# Reading an antibody interface with a DUF2795 protein

The surface covered by this antibody combined loops with stretches of helix, on a DUF2795 domain-containing protein from Cystobacter. One side was largely hydrophobic, with a valine, a proline and a tryptophan, and lay beneath the heavy variable domain, VH. The other was polar and charged, and faced the light variable domain, VL.

The target sequence was: MDDPAGLVLALTQALRGAVFPLSRSQLVWLARENDAAASLLTRLSGLPEGVFASLAEVERALGVQAGEGTPATVPPPPSPNPR

The starting Fv was: VH: EVQLVQSGAEVKKPGESLKISCKGSGYSSPNVIVGWVRQMPGKGLEWMGDINLYNSETTYSEKFKVQVTISADKSISTAYLQWSSLKASDTAMYYCARQIELRGIMVKMGLGYWGQGTLVTVSS VL: DIVMTQTPLSLSVTPGQPASISCRSSQSLSYSGGSAWLHWYLQKPGQSPQLLIYKTKKRFSGVPDRFSGSGSGTDFTLKISRVEAEDVGVYYCSQLFETEDTFGQGTKVEIK

Structure prediction before any mutation:
């Protein structure tokens, strides 16, 4: 089962150094540069074409959000620092 | 070719204000991150902070955030470093530098391009 | 705050011989499964710094392959396989973590 908090952490690590806005292909490239897992690269490659303005927009497009029914711009619940 | 050209050397007295500049050219991306690095005489490098020229978002080192102001004018591709009241301990070489650009995008993965430096001397 | 400690602080090398510079961070720079955010710069005499290596082992554009980087966790190394006269200067390690860069104190490399 996919863990939303684990996916958010993995995405944050994969997109370290990002300077938004970024296109889908730029997100995939950066994630590969940061040694992201193949499964995450596949998910990023499946994003709609276009430009993403923030990490939160990427999270929303991947279906990863803090809390059920919360708007995509609301940060996730507090958790341990990402690694 | 990416180039960063800084304003000329300054000789100042304690208490005076100062604004030095870093003008860039040759960028392929509209999202440009320009940083400032201090080098005190005979010492190493110290990162001070940076600015995104696209949206004016700034990040400061905790050491410098109350000592300097970083700003930009994107219409002329120029970043600024400013003191409201100089101290003798501000005597140093100040470099601007920008983050590398890979595959046509800006990434915060290292300061790939550096200005020539601005020597600031503050003495009574 | 992350402190970067370089050793040695000064190094005299015969041209054509290898050189090795160590950098140690006060806390781990490695993420689980990811490359460490550790960079190397060279400042030649009278010049601005230039980027050599980013993210531990990646050579920046135009950097000769005699420069290589390695390491993980808290311990990192820059190697020059064959030192040339143009390699003289001060070498700095640097970390990028979240919103701040921090530099080591520098290693001066000279030709003897």
């Amino acid at each position: 089962m996919d863990d939303p908090a684990g996916l958010v952490l993995a995405l944050t690590q994969a997109l370290r150094g990002a300077v938004f806005p970024l296109s889908r292909s730029q997100l995939v490239w950066l994630a590969r540069e940061n040694d992201a897992a193949a499964s995450l690269l596949t998910r990023l490659s499946g994003l709609p074409e276009g430009v993403f303005a923030s990490l939160a927009e990427v999270e929303r497009a991947l279906g990863v959000q803090a809390g059920e029914g919360t708007p995509a711009t609301v940060p996730p619940p507090p958790s341990p620092n990402p690694r | 070719e990416v180039q960063l050209v800084q304003s000329g050397a300054e000789v100042k007295k304690p208490g005076e204000s100062l604004k030095i500049s870093c003008k860039g050219s040759g960028y392929s991306s509209p999202n440009v991150i320009v940083g400032w690095v201090r080098q005190m005489p005979g010492k190493g490098l110290e990162w001070m902070g940076d600015i995104n020229l696209y949206n004016s978002e700034t990040t400061y080192s905790e050491k410098f955030k109350v000592q300097v102001t970083i700003s930009a004018d994107k219409s002329i591709s120029t970043a600024y470093l400013q003191w409201s009241s100089l101290k003798a301990s501000d005597t140093a070489m100040y470099y601007c530098a920008r983050q590398i650009e890979l595959r046509g995008i800006m990434v915060k993965m290292g300061l790939g391009y550096w200005g020539q430096g601005t020597l600031v001397t503050v003495s009574s | 705050d992350i402190v970067m400690t370089q050793t040695p602080l000064s190094l005299s090398v015969t041209p054509g011989q290898p050189a090795s510079i160590s950098c140690r961070s006060s806390q781990s720079l490695s993420y689980s499964g990811g490359s460490a955010w550790l960079h190397w710069y060279l400042q030649k005499p009278g010049q601005s710094p230039q980027l050599l290596i980013y993210k531990t082992k990646k050579r920046f554009s135009g950097v000769p392959d005699r420069f290589s980087g390695s390491g993980s966790g808290t311990d990192f190394t820059l190697k020059i396989s064959r030192v040339e006269a143009e390699d003289v200067g001060v070498y700095y390690c640097s970390q990028l973590f979240e919103t701040e860069d921090t530099f080591g104190q520098g290693t001066k490399v000279e030709i003897k």

All the structures were computer models, and every effect on binding was predicted from them rather than measured. Numbering ran sequentially along each chain, without an antibody numbering scheme. I will mark binder residues VH or VL, and call the best design at each point the reference.

## 1. VH R103W

The first variant modeled was VH R103W, and it appeared to leave binding unaffected. The arginine, in CDR-H3, had rested against target W29. Tryptophan kept that contact and spread onto target S25 and Q26, but the broader coverage brought no evident advantage, so the starting design remained the reference.

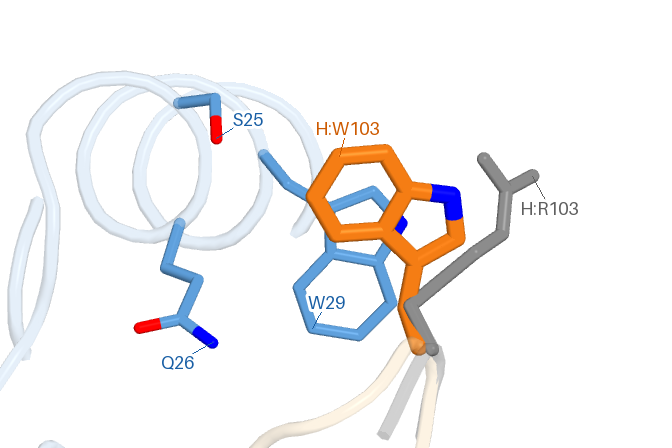
VH R103W is shown with the old side chain in gray, the new one in orange, and target S25, Q26 and W29 in blue. In every panel, a dashed line is a polar contact in that particular model; some don't hold up in repeat predictions, and the text doesn't count them.

## 2. VH K108R

VH K108R was expected to leave affinity intact. Both residues lay against target G17 and formed a backbone-to-backbone hydrogen bond with it. Such a bond uses no side-chain atoms, which probably explained why this CDR-H3 position accepted either. Lysine stayed.

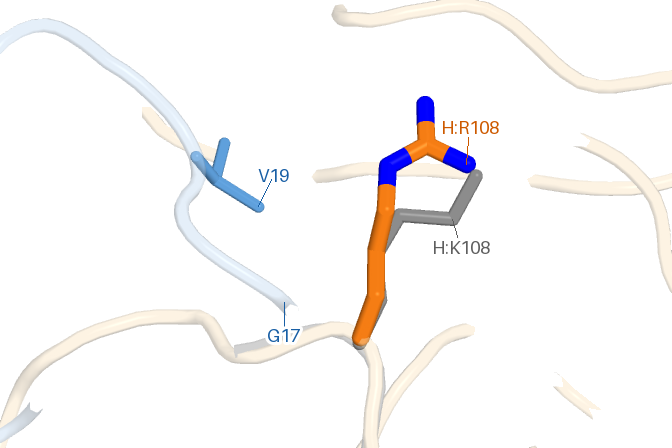
VH K108R is shown beside target G17 and V19.

## 3. VL Y31I

With VL Y31I in place, the binder matched the reference in predicted binding. The CDR-L1 tyrosine had leaned on target Q13 and R16, whereas isoleucine reached only Q13. The ring's contact with the arginine therefore seemed to be worth little. The substitution was not kept.

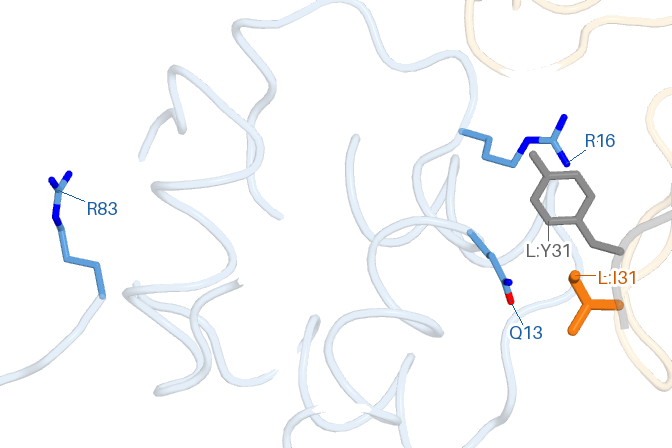
VL Y31I is shown with target Q13, R16 and R83.

## 4. VL S32D

For VL S32D, the prediction was unchanged binding. Serine only grazed target Q13, and aspartate did the same. The added negative charge apparently found no partner here, and serine was retained.

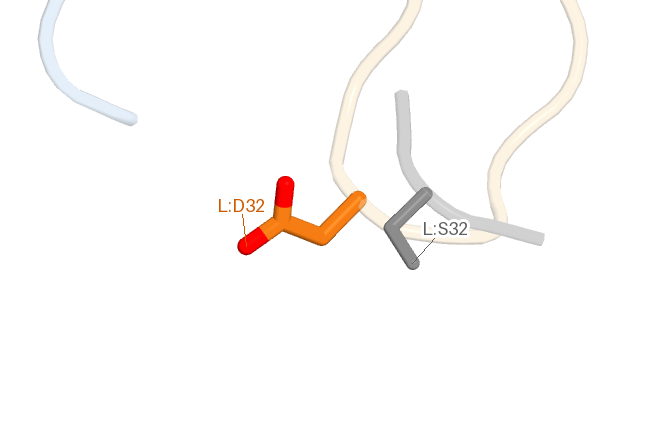
VL S32D is shown with the old binder laid onto the new pose and no target residue close enough to draw.

## 5. VH I33V

When VH I33V was assessed, the binder outperformed the reference in predicted binding. This CDR-H1 position touched target V19 both before and after. Valine preserved the branched, hydrophobic character with one carbon fewer and may have fitted more comfortably, although the contacts alone did not explain the gain. This variant became the reference.

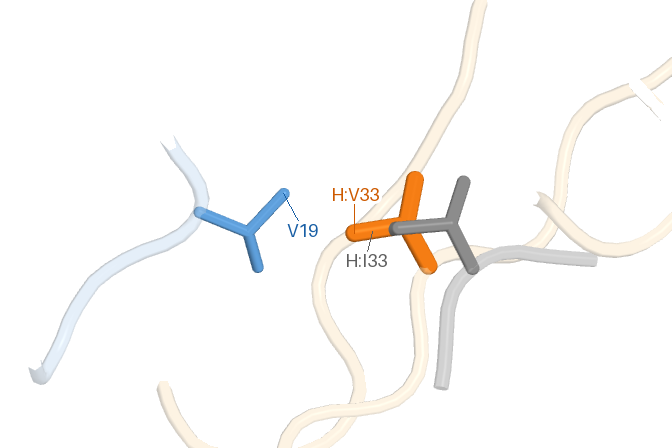
VH I33V is shown against target V19.

## 6. VH M106I

Once VH M106I was introduced, the computed verdict was impaired binding. Isoleucine still met target V19, as methionine had, but its CDR-H3 neighbors shifted. VH I105 gained target L22, while VH V107 lost target W29 and VH K108 lost V19. Branching close to the backbone may have disturbed a loop that accommodated the flexible methionine, which stayed.

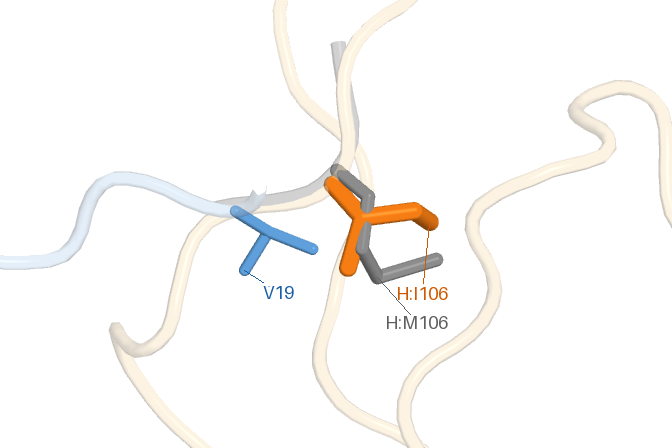
VH M106I is shown next to target V19.

## 7. VL Y31T

Here the model carried VL Y31T, which appeared to have no effect on binding. In the current reference, tyrosine rested on target Q13. Threonine merely brushed target R16, N34 and D35, and VH K108 lost contact with target V19. The aromatic ring again seemed dispensable, but its removal earned nothing, and the reference stood.

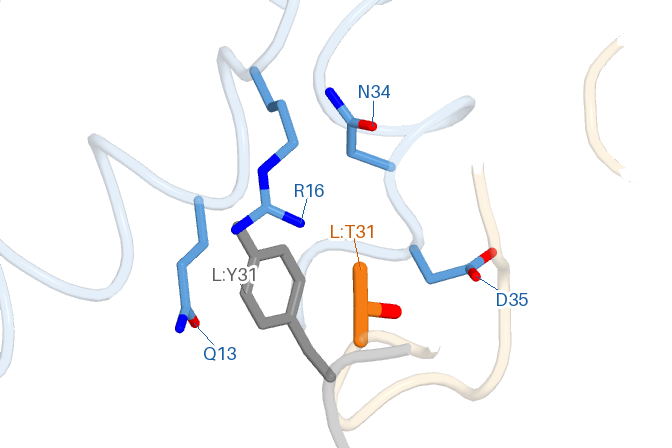
VL Y31T is shown among target Q13, R16, N34 and D35.

## 8. VL Y31D

VL Y31D was expected to raise affinity. Aspartate preserved the contact with target Q13 and added a salt bridge to target R16. Around it, VL S32 gained a hydrogen bond to Q13, and VL F97 settled against R16 with a backbone hydrogen bond.

Since neither isoleucine nor threonine had helped, the likely cause was a negative charge placed beside the arginine, more than a smaller side chain. VL Y31D joined VH I33V in the reference.

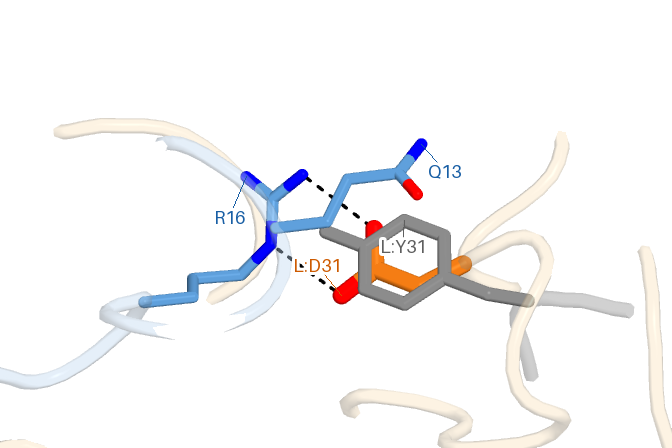
VL Y31D is shown with target Q13 and R16.

## 9. VL F97D

With VL F97D in place, predicted binding fell far below that of the reference. The CDR-L3 phenylalanine had given target R16 a packing surface and a backbone hydrogen bond, while aspartate made no lasting contact. VL W37 and VL K55 also lost target N34, although VH V107 gained target G17. An acid evidently could not replace the ring, even near an arginine, and phenylalanine stayed.

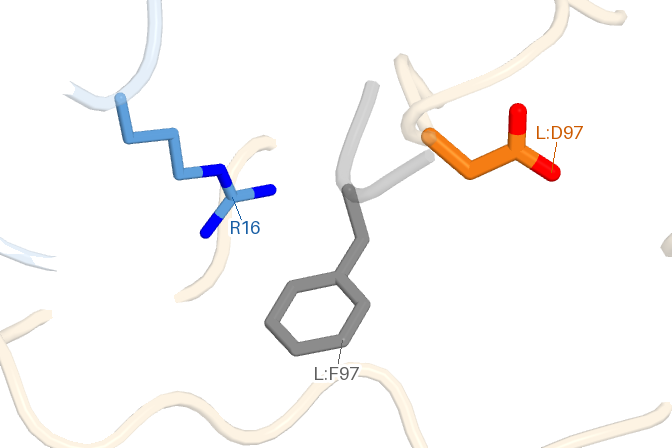
VL F97D is shown beside target R16.

## 10. VL L96S

For VL L96S, the prediction was weakened binding. Neither residue held a steady contact with the target, yet hydrogen bonds disappeared from VL S32 to target Q13, VL S35 to target D35, and VL K55 to the backbone of target E33. New CDR-H3 contacts with target L22 and G17 did not compensate. Leucine may have supported the VL loops from behind, and it was retained.

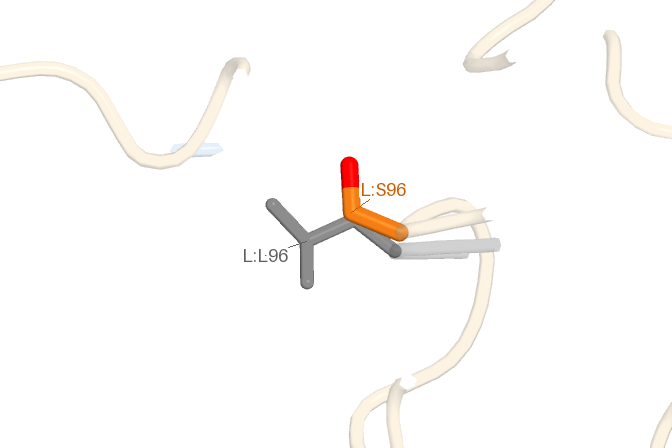
VL L96S is shown with no target residue near enough to draw.

## 11. VL K55H

On assessment, VL K55H fell far short of the reference in predicted binding. The CDR-L2 lysine had donated hydrogen bonds to target N34 and the backbone of target E33. Histidine scarcely reached E33. Shorter, stiffer and usually neutral, it was probably a poor match for the acceptors at the end of this helix. Lysine stayed.

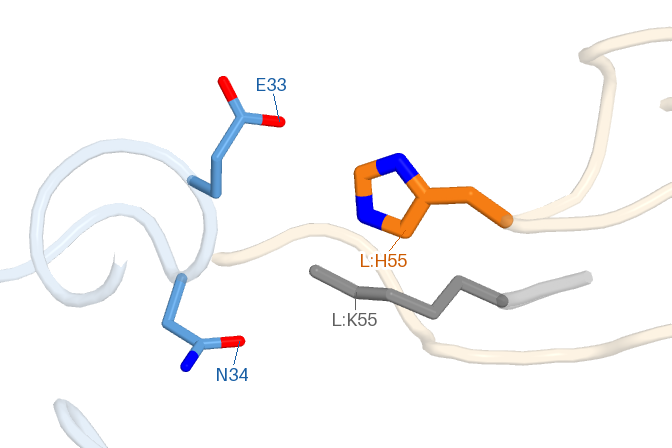
VL K55H is shown with target E33 and N34.

## 12. VL D31E

When VL D31E was introduced, the computed verdict was weaker binding. Glutamate kept the contact with target Q13 and the salt bridge to target R16, and even lay against that arginine, but VL S32 lost its hydrogen bond to Q13. With the charge unchanged, the extra length presumably upset the local geometry. Aspartate was retained.

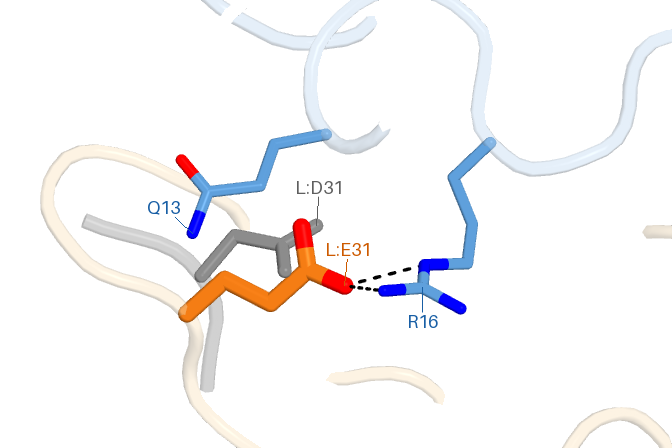
VL D31E is shown alongside target Q13 and R16.

## 13. VH I105G

The next model contained VH I105G, and it appeared to impair binding severely. Isoleucine had covered Q26 and W29 on a target helix, whereas glycine only skimmed target L22 and Q26.

Other contacts rearranged, including new backbone hydrogen bonds from VH R103 to target Q26 and VH M106 to target V19. Meanwhile, packing was lost between VH K108 and target G17, VL D31 and target Q13, and VL W37 and target N34. Glycine probably both left a hydrophobic gap and loosened CDR-H3, so isoleucine stayed.

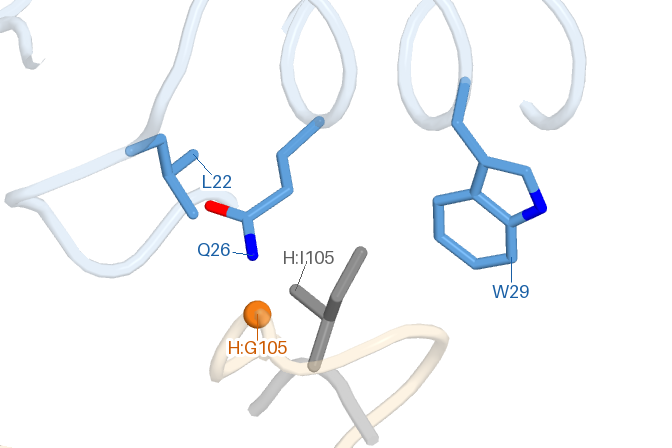
VH I105G is shown with target L22, Q26 and W29.

## 14. VH N52I

VH N52I was expected to preserve affinity. The CDR-H2 asparagine had formed a hydrogen bond with the backbone of target F20, and isoleucine exchanged it for hydrophobic contact with target V19. The gain and loss seemed to cancel, and the reference was unchanged.

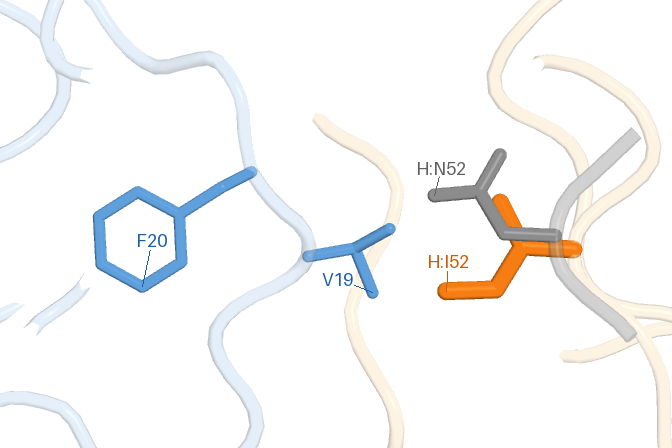
VH N52I is shown near target V19 and F20.

## 15. VH S29F

With VH S29F in place, the binder was predicted to outperform the reference. Neither serine nor phenylalanine engaged the target consistently, so the contacts offered no explanation. A larger hydrophobic residue might have anchored CDR-H1 against its own domain. The substitution was carried into the reference.

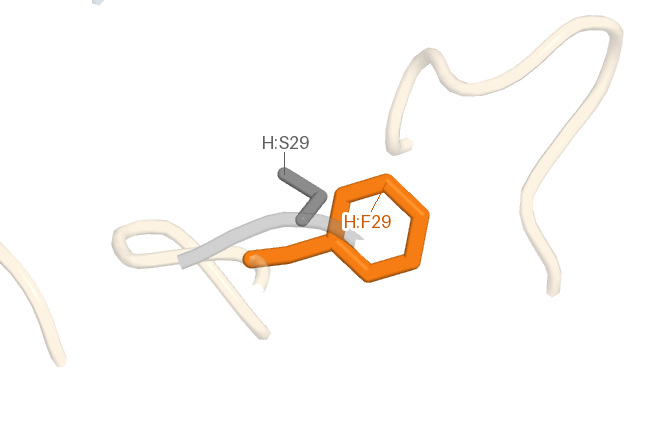
VH S29F is shown with no target residue within drawing distance.

## 16. VL S32L

For VL S32L, predicted binding came out unchanged. Serine's hydrogen bond to target Q13 gave way to a backbone hydrogen bond, with leucine lying against the same glutamine. Q13 thus remained engaged, which may have accounted for the tolerance. Serine stayed.

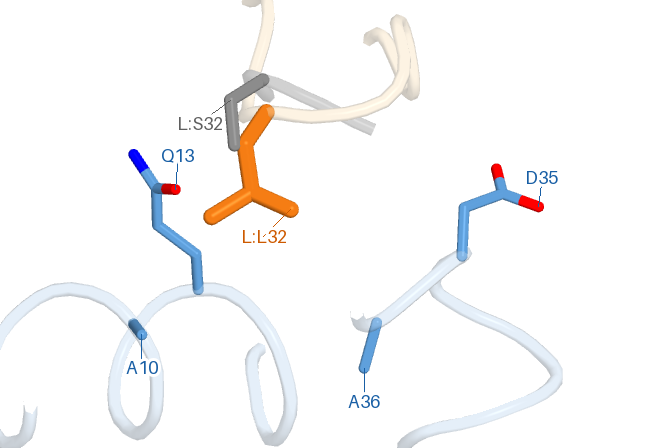
VL S32L is shown among target A10, Q13, D35 and A36.

## 17. VL S35Y

When VL S35Y was assessed, the binder underperformed the reference in predicted binding. Serine had hydrogen-bonded to target D35, which tyrosine hardly touched. VL K55 gained a salt bridge to target E33, but VL F97 lost its hold on target R16. The bulky ring apparently could not put its hydroxyl where serine had, and the variant was set aside.

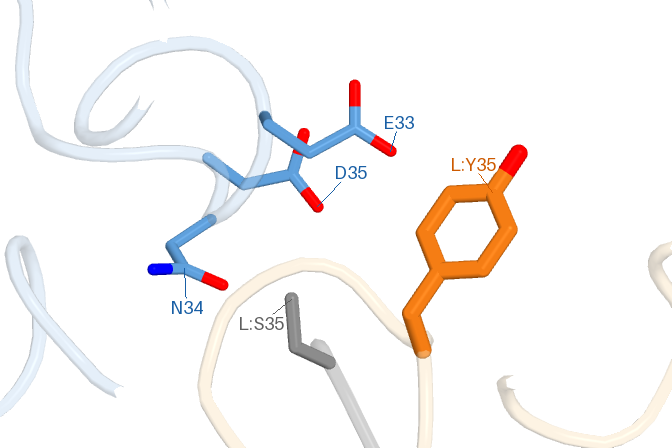
VL S35Y is shown with target E33, N34 and D35.

## 18. VH F29L

Once VH F29L was introduced, the computed verdict was no change in binding. Like phenylalanine, leucine made no persistent contact with the target. This fitted the idea that the position benefited from hydrophobic bulk, aromatic or otherwise, without proving it. Phenylalanine was kept.

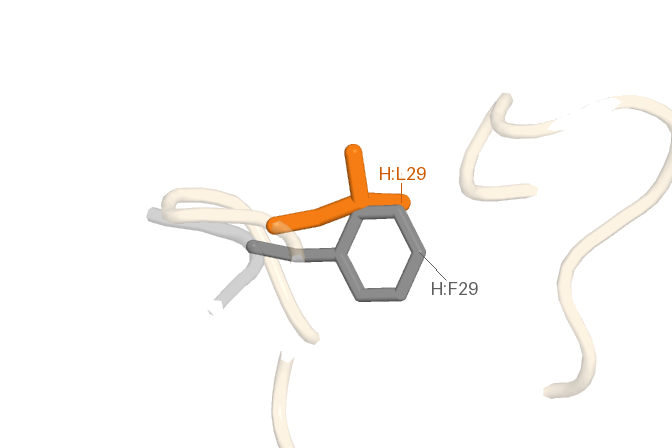
VH F29L is shown with no target residue close enough to include.

## What the predictions favored

The best design overall carried VH S29F+I33V and VL Y31D. Its predicted binding was far better than that of the starting Fv, and its interface was modeled with confidence.

Its sequence was: VH: EVQLVQSGAEVKKPGESLKISCKGSGYSFPNVVVGWVRQMPGKGLEWMGDINLYNSETTYSEKFKVQVTISADKSISTAYLQWSSLKASDTAMYYCARQIELRGIMVKMGLGYWGQGTLVTVSS VL: DIVMTQTPLSLSVTPGQPASISCRSSQSLSDSGGSAWLHWYLQKPGQSPQLLIYKTKKRFSGVPDRFSGSGSGTDFTLKISRVEAEDVGVYYCSQLFETEDTFGQGTKVEIK

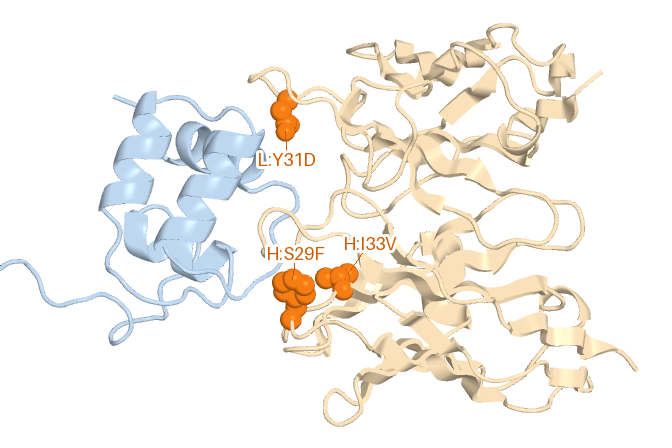
The whole final complex is shown with the target in pale blue, the binder in pale orange, and the side chains of VH S29F+I33V and VL Y31D as orange spheres.

So what did this target want? On its hydrophobic side, the predictions favored close-fitting nonpolar side chains: VH I105 over target Q26 and W29, with VH L102 and VH V107 also on that tryptophan, and the compact VH V33 and flexible VH M106 on target V19. VH K108 held target G17 through its backbone, and arginine served equally well.

On the polar side, they favored surrounding target R16 with a short acid at VL 31 and the aromatic rings of VL F97 and VL W37. Lysine at VL 55 supplied hydrogen bonds to target E33 and N34, VL K58 paired with E33, and a small hydroxyl side chain at VL 35 suited target D35. Away from direct contact, they preferred leucine at VL 96 and phenylalanine or leucine at VH 29. VH 52, VH 103 and VL 32 tolerated the alternatives tried.

The predictions argued most strongly against glycine at VH 105, aspartate at VL 97 and histidine at VL 55. They also disfavored isoleucine at VH 106, serine at VL 96, a bulky ring at VL 35 and a longer acid at VL 31, where the length of the side chain seemed to matter along with its charge.